The starting design was a 65-residue minibinder set against an EF-1-gamma C-terminal domain-containing protein from diatoms (Bacillariophyta), possibly a single domain of it. All structures and binding effects described here were computed, with variants judged by a model's interface score rather than by experiment.

Target sequence: MAEEQPPEVKAEAREFMSNLVGSGPSPNDFNGGDGIDMAAWKATYASSAKDDALMEKFWSVYDPSSTSIWTMVYDEADSNENLDDTVEIVKEFMSKTESIKDHCFGVMHILGEGLEIEGLWVFNGEDPEELFGANEDTSWYSWSQIGPDATDLVKKAVTGFLAPTDGKLDGKAIRNTQAFC

Starting design: MIVFESPEEFLEFFRNQPDEEQLEAAKAFVKENPMLLQKAKEILNENFEPAEAKEYKRRINEAIQ

The binder lay against the target with its third and fourth helices. On helix 3, P34 and M35 covered a patch around target F132, while L37, Q38 and K41 followed the target's S139–W143 segment. K41 and the helix 4 residues K54, K57, R58 and N61 faced the acidic target residues D75, E76 and D78, and the terminal Q65 rested on target W140. Substitutions were made in the binder, each time on the best design so far, called the parent sequence.

The first trial, P34L, was predicted to bind more weakly. The proline had nestled against target E129 and F132, and with leucine the binder could not be placed reliably. A compact ring may suit this spot better than a longer, branched side chain.

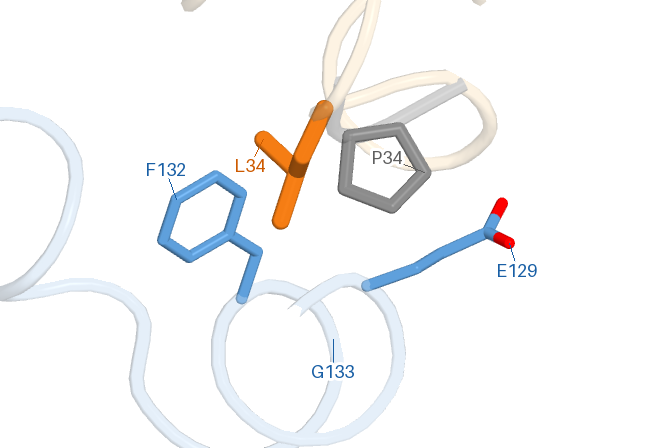
P34L overlaid on the parent's pose near target E129 and F132, with the old side chain gray, the new one orange and target residues blue. The close-ups each come from a single predicted structure, whose polar contacts are dashed; the text follows the consensus of the predictions, so the two can differ.

N45S left the predicted affinity about the same. This helix 3 asparagine had no consistent contact to lose, although the serine variant's pose was uncertain.

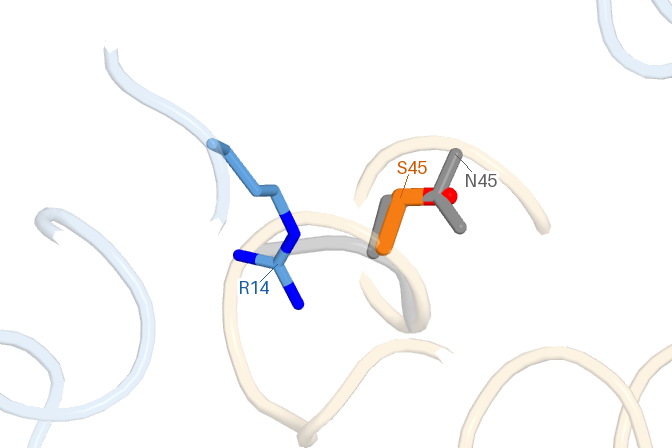
N45S overlaid on the parent's pose, with target R14.

On helix 4, Y56N was also level with its parent by the score. The tyrosine had not engaged the target steadily, which may be why removing its ring mattered little. Here too, the variant's placement was unresolved.

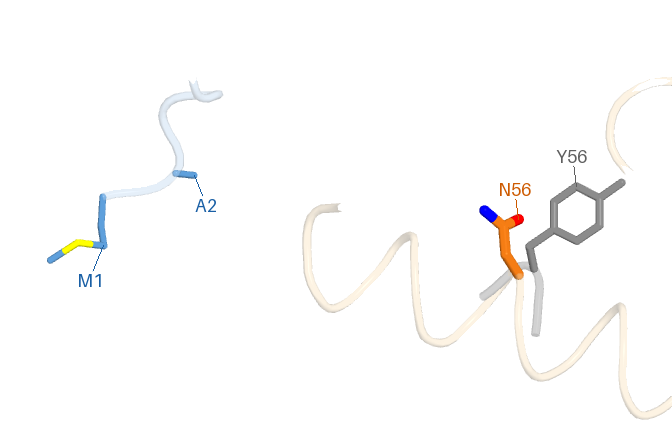
Y56N with target M1 and A2.

The pair N45E/E49D was expected to make little difference to affinity. In a shifted pose, E45 just grazed target S142, while shortening loop residue 49 removed a faint contact with target K10. Both contacts were marginal, and the starting design remained the parent sequence.

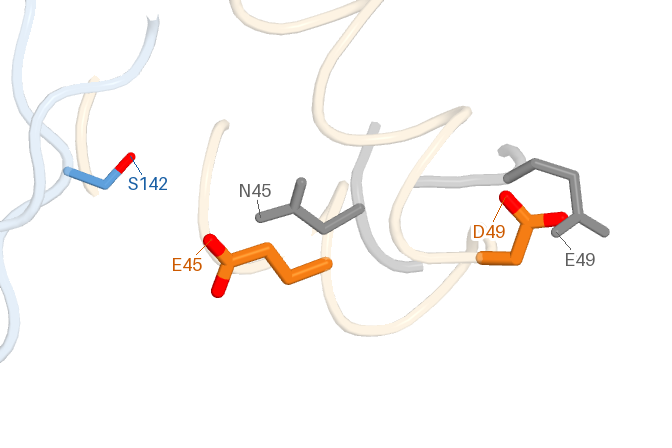
N45E/E49D with target S142, the old binder overlaid on the new pose.

Q38M was predicted to bind about as tightly as the parent. Glutamine had leaned on target W143 and hydrogen-bonded to its backbone. Methionine gave up that bond but, as the pose moved, lay against the target aromatics W70, F132 and W143. The wider hydrophobic contact plausibly offset the lost polar one.

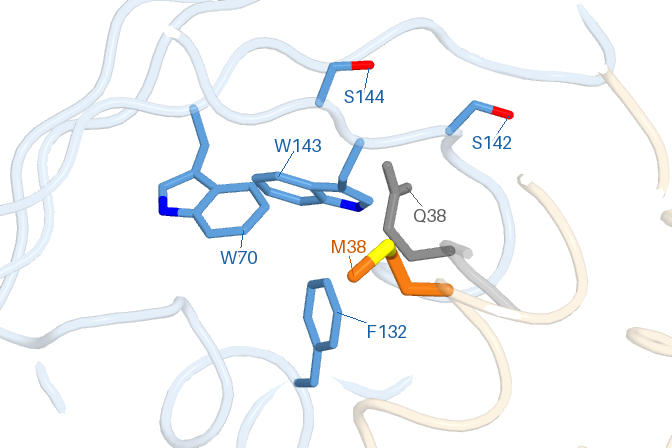
Q38M with target W70, F132 and W143.

M35E was expected to reduce affinity. The methionine had spread across target W70, D127, P128, E129 and F132, and the glutamate variant had no dependable pose. A carboxylate would probably be costly to bury against these rings and be repelled by the neighboring acids.

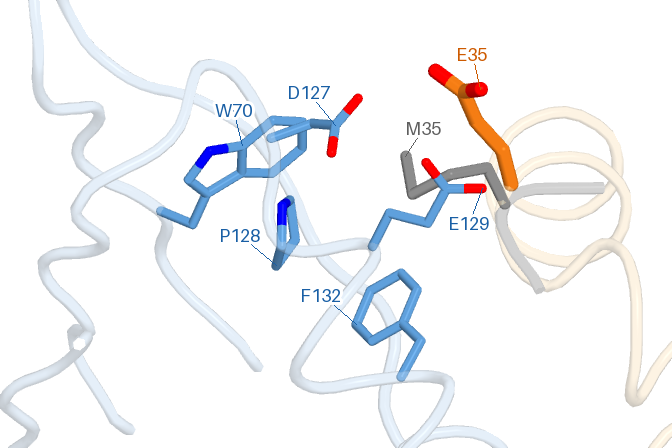
M35E overlaid on the parent's pose, with target W70, D127, P128, E129 and F132.

With K54H, the design was inferior by the score. The helix 4 lysine had formed a salt bridge with target D78. Histidine is shorter and mostly uncharged at neutral pH, so it likely could not sustain that pairing, though no trustworthy pose was available to confirm this.

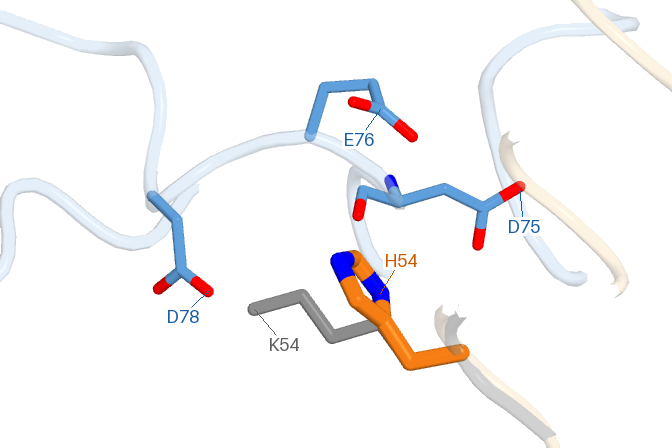
K54H overlaid on the parent's pose, with target D75, E76 and D78.

At the C-terminus, Q65H was predicted to bind much more tightly. Glutamine had only rested on target W140, whereas histidine lay against both S139 and W140 and hydrogen-bonded to S139. The imidazole ring, offering a flat face and polar nitrogens, seems well matched to a tryptophan beside a serine. The pose also adjusted, giving binder Q38 a hydrogen bond to the target Y141 backbone and binder N61 one to target E76. This variant became the parent sequence.

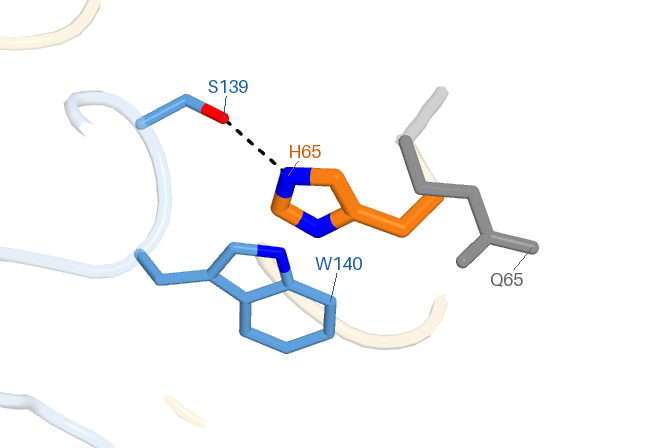
Q65H with target S139 and W140.

Next, N47E/N61K was expected to be a far weaker binder. N47, on helix 3, had no regular partner, but N61 had hydrogen-bonded to target D75 and E76 while touching W140. Lysine might seem a natural match for those acids, yet no convincing pose emerged. Losing the short amide's fit is the likelier cause, although neither substitution was tested alone.

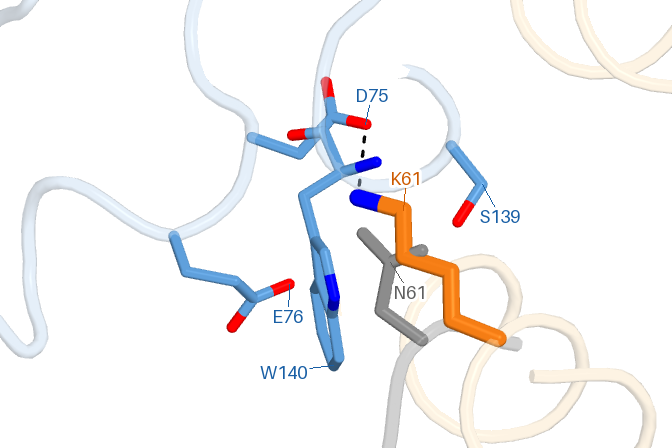
N61K, from N47E/N61K, with target D75, E76, S139 and W140.

L37I/E52L was predicted to bind more weakly. Isoleucine, which branches closer to the backbone, did not keep leucine's contact with target S139. On helix 4, E52 had formed a salt bridge with target K10 in this parent, and its replacement merely brushed target Q5. The pose shifted, and binder K57 lost its salt bridge to target D75. Either substitution could have been responsible.

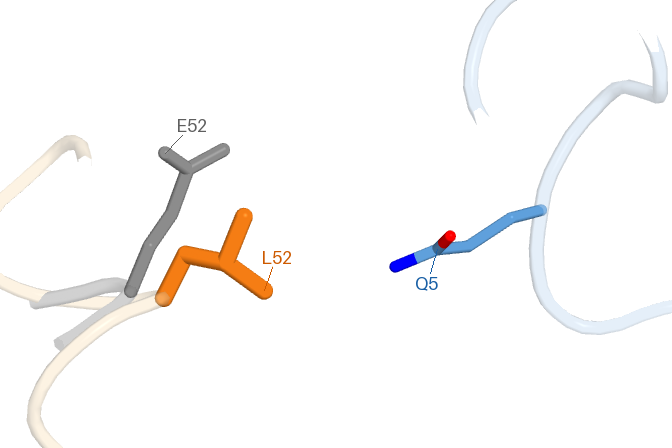
E52L, from L37I/E52L, with target Q5, the old binder overlaid on the new pose.

The combination K57R/N61K was far inferior by the score. K57 had linked target D75 and S142 through a salt bridge and a hydrogen bond, next to the N61 contacts with D75 and E76. The variant could not be positioned with confidence. Both large losses so far included N61K, suggesting, without isolating it, that a long cation fits poorly there.

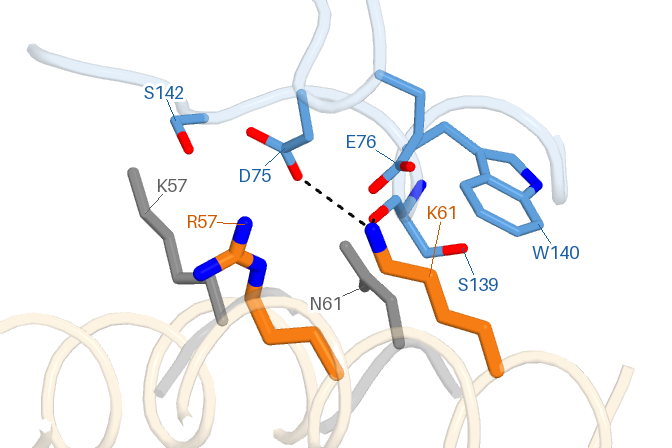
K57R/N61K with target D75, E76, S139, W140 and S142.

E42Q/N45D, on helix 3, was expected to enhance affinity greatly, and it became the parent sequence, carrying Q65H with it. The contacts did not explain the gain. Residue 42 had no stable partner before or after, residue 45 only skimmed target S142 in both forms, and binder K57 even lost its salt bridge to target D75. Credit could not be assigned to either substitution alone.

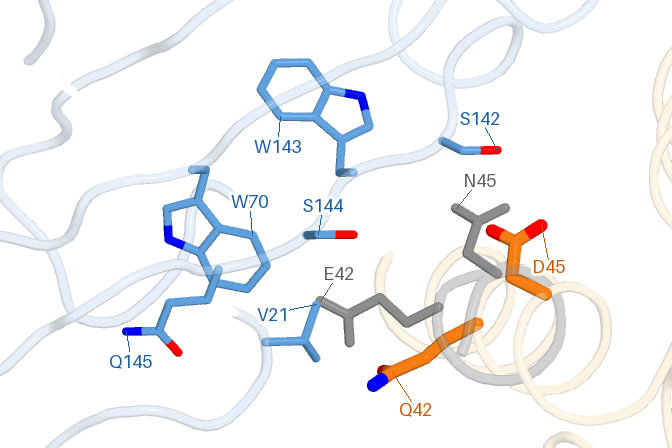
E42Q/N45D with target W70, S142, W143 and S144.

K41R/K57E was predicted to bind far more weakly. K41 had paired with target D75, hydrogen-bonded to the backbone of S139 and Y141, and touched S142. K57 had lain against D75 and hydrogen-bonded to S142. The variant lacked a reliable pose, but arginine's broad head might not fit the lysine's site, and glutamate would bring a like charge up to D75.

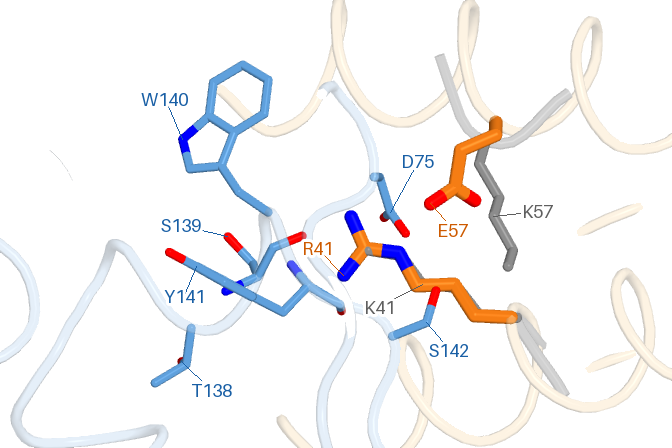
K41R/K57E overlaid on the parent's pose, with target D75, S139, Y141 and S142.

On its own, K57R was expected to be a weaker binder. Arginine stayed against target D75 and formed a salt bridge with it, but lacked lysine's hydrogen bond to S142. The pose moved, and binder M35 lost contact with target D127. The added charge pair apparently did not make up for these losses.

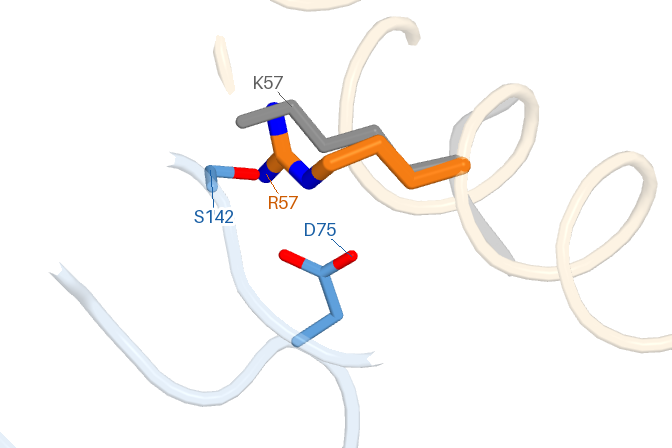
K57R with target D75 and S142, the old binder overlaid on the new pose.

N61Y/H65W was expected to reduce affinity sharply. Tyrosine lay against target D75, S139 and W140 and hydrogen-bonded to D75 and the S139 backbone, but dropped the bond to E76. Tryptophan still covered S139 and W140 without histidine's hydrogen bond to S139. In the altered pose, binder K57 traded its packing on D75 for a salt bridge. The larger rings may have displaced a well-fitted polar arrangement, though their separate effects were unknown.

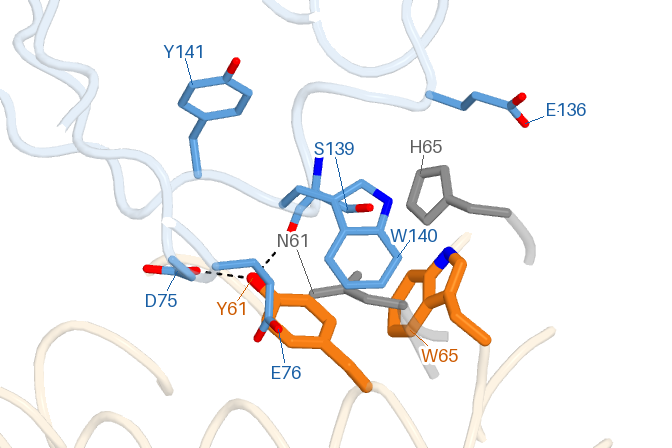
N61Y/H65W with target D75, E76, S139 and W140.

E55K/K57R was inferior to the parent by the score. Position 55, on helix 4, made no lasting contact with either charge, and R57 again gained a salt bridge to target D75 while losing the bond to S142. The binder shifted so that its R58 paired with target E76 and D78, while its M35 left target E129. As with K57R alone, extra salt bridges did not bring a better prediction.

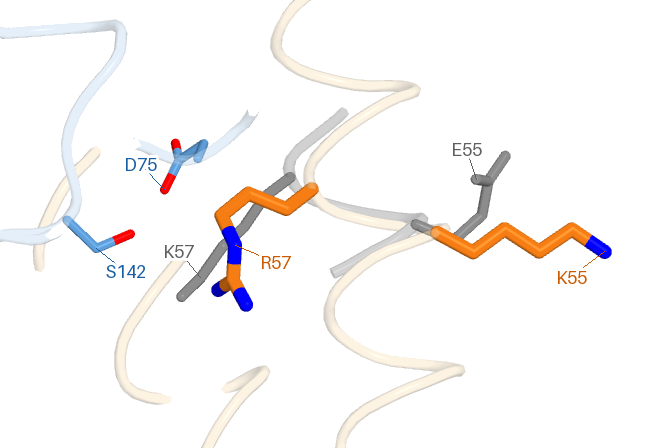
E55K/K57R with target D75 and S142.

The best design overall was therefore E42Q/N45D/Q65H, which had a confidently modelled interface and was predicted to bind much more tightly than the starting design.

Final design: MIVFESPEEFLEFFRNQPDEEQLEAAKAFVKENPMLLQKAKQILDENFEPAEAKEYKRRINEAIH

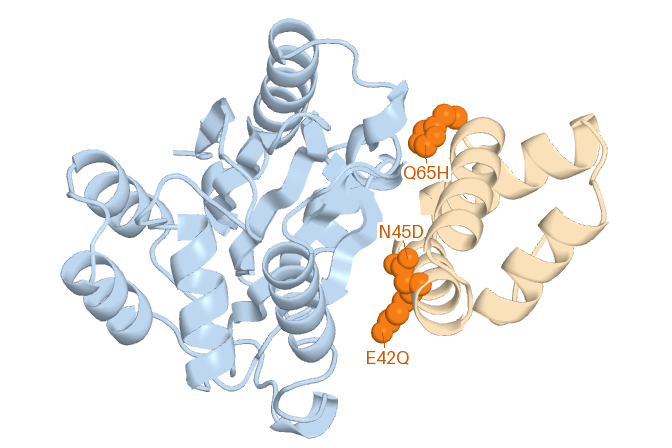
The final complex, with the target pale blue, the binder pale orange and the side chains at positions 42, 45 and 65 as orange spheres.

For this target, the predictions favored compact proline at binder position 34 and hydrophobic methionine at 35 over the target F132 patch, with leucine retained at 37 against target S139. Position 38 accepted either glutamine, bonding to the target's strand backbone, or methionine, contacting its aromatics. Facing the target's acids, the favored set was lysine at 41, 54 and 57 and a short amide at 61, with K41 and K57 tying target D75 to the strand around S142. At 65, histidine was preferred, combining ring contact on target W140 with a hydrogen bond to S139. Q42 and D45 were favored as a pair, for reasons that remained unclear.

The predictions argued against leucine at 34, an acid at 35, histidine at 54 and arginine at 57. With less certainty, because they were tried only in combinations, they also disfavored isoleucine at 37, arginine at 41, leucine at 52, glutamate at 57, lysine or tyrosine at 61 and tryptophan at 65. Side chains that fitted the existing hydrogen bonds generally fared better than added bulk or positive charge.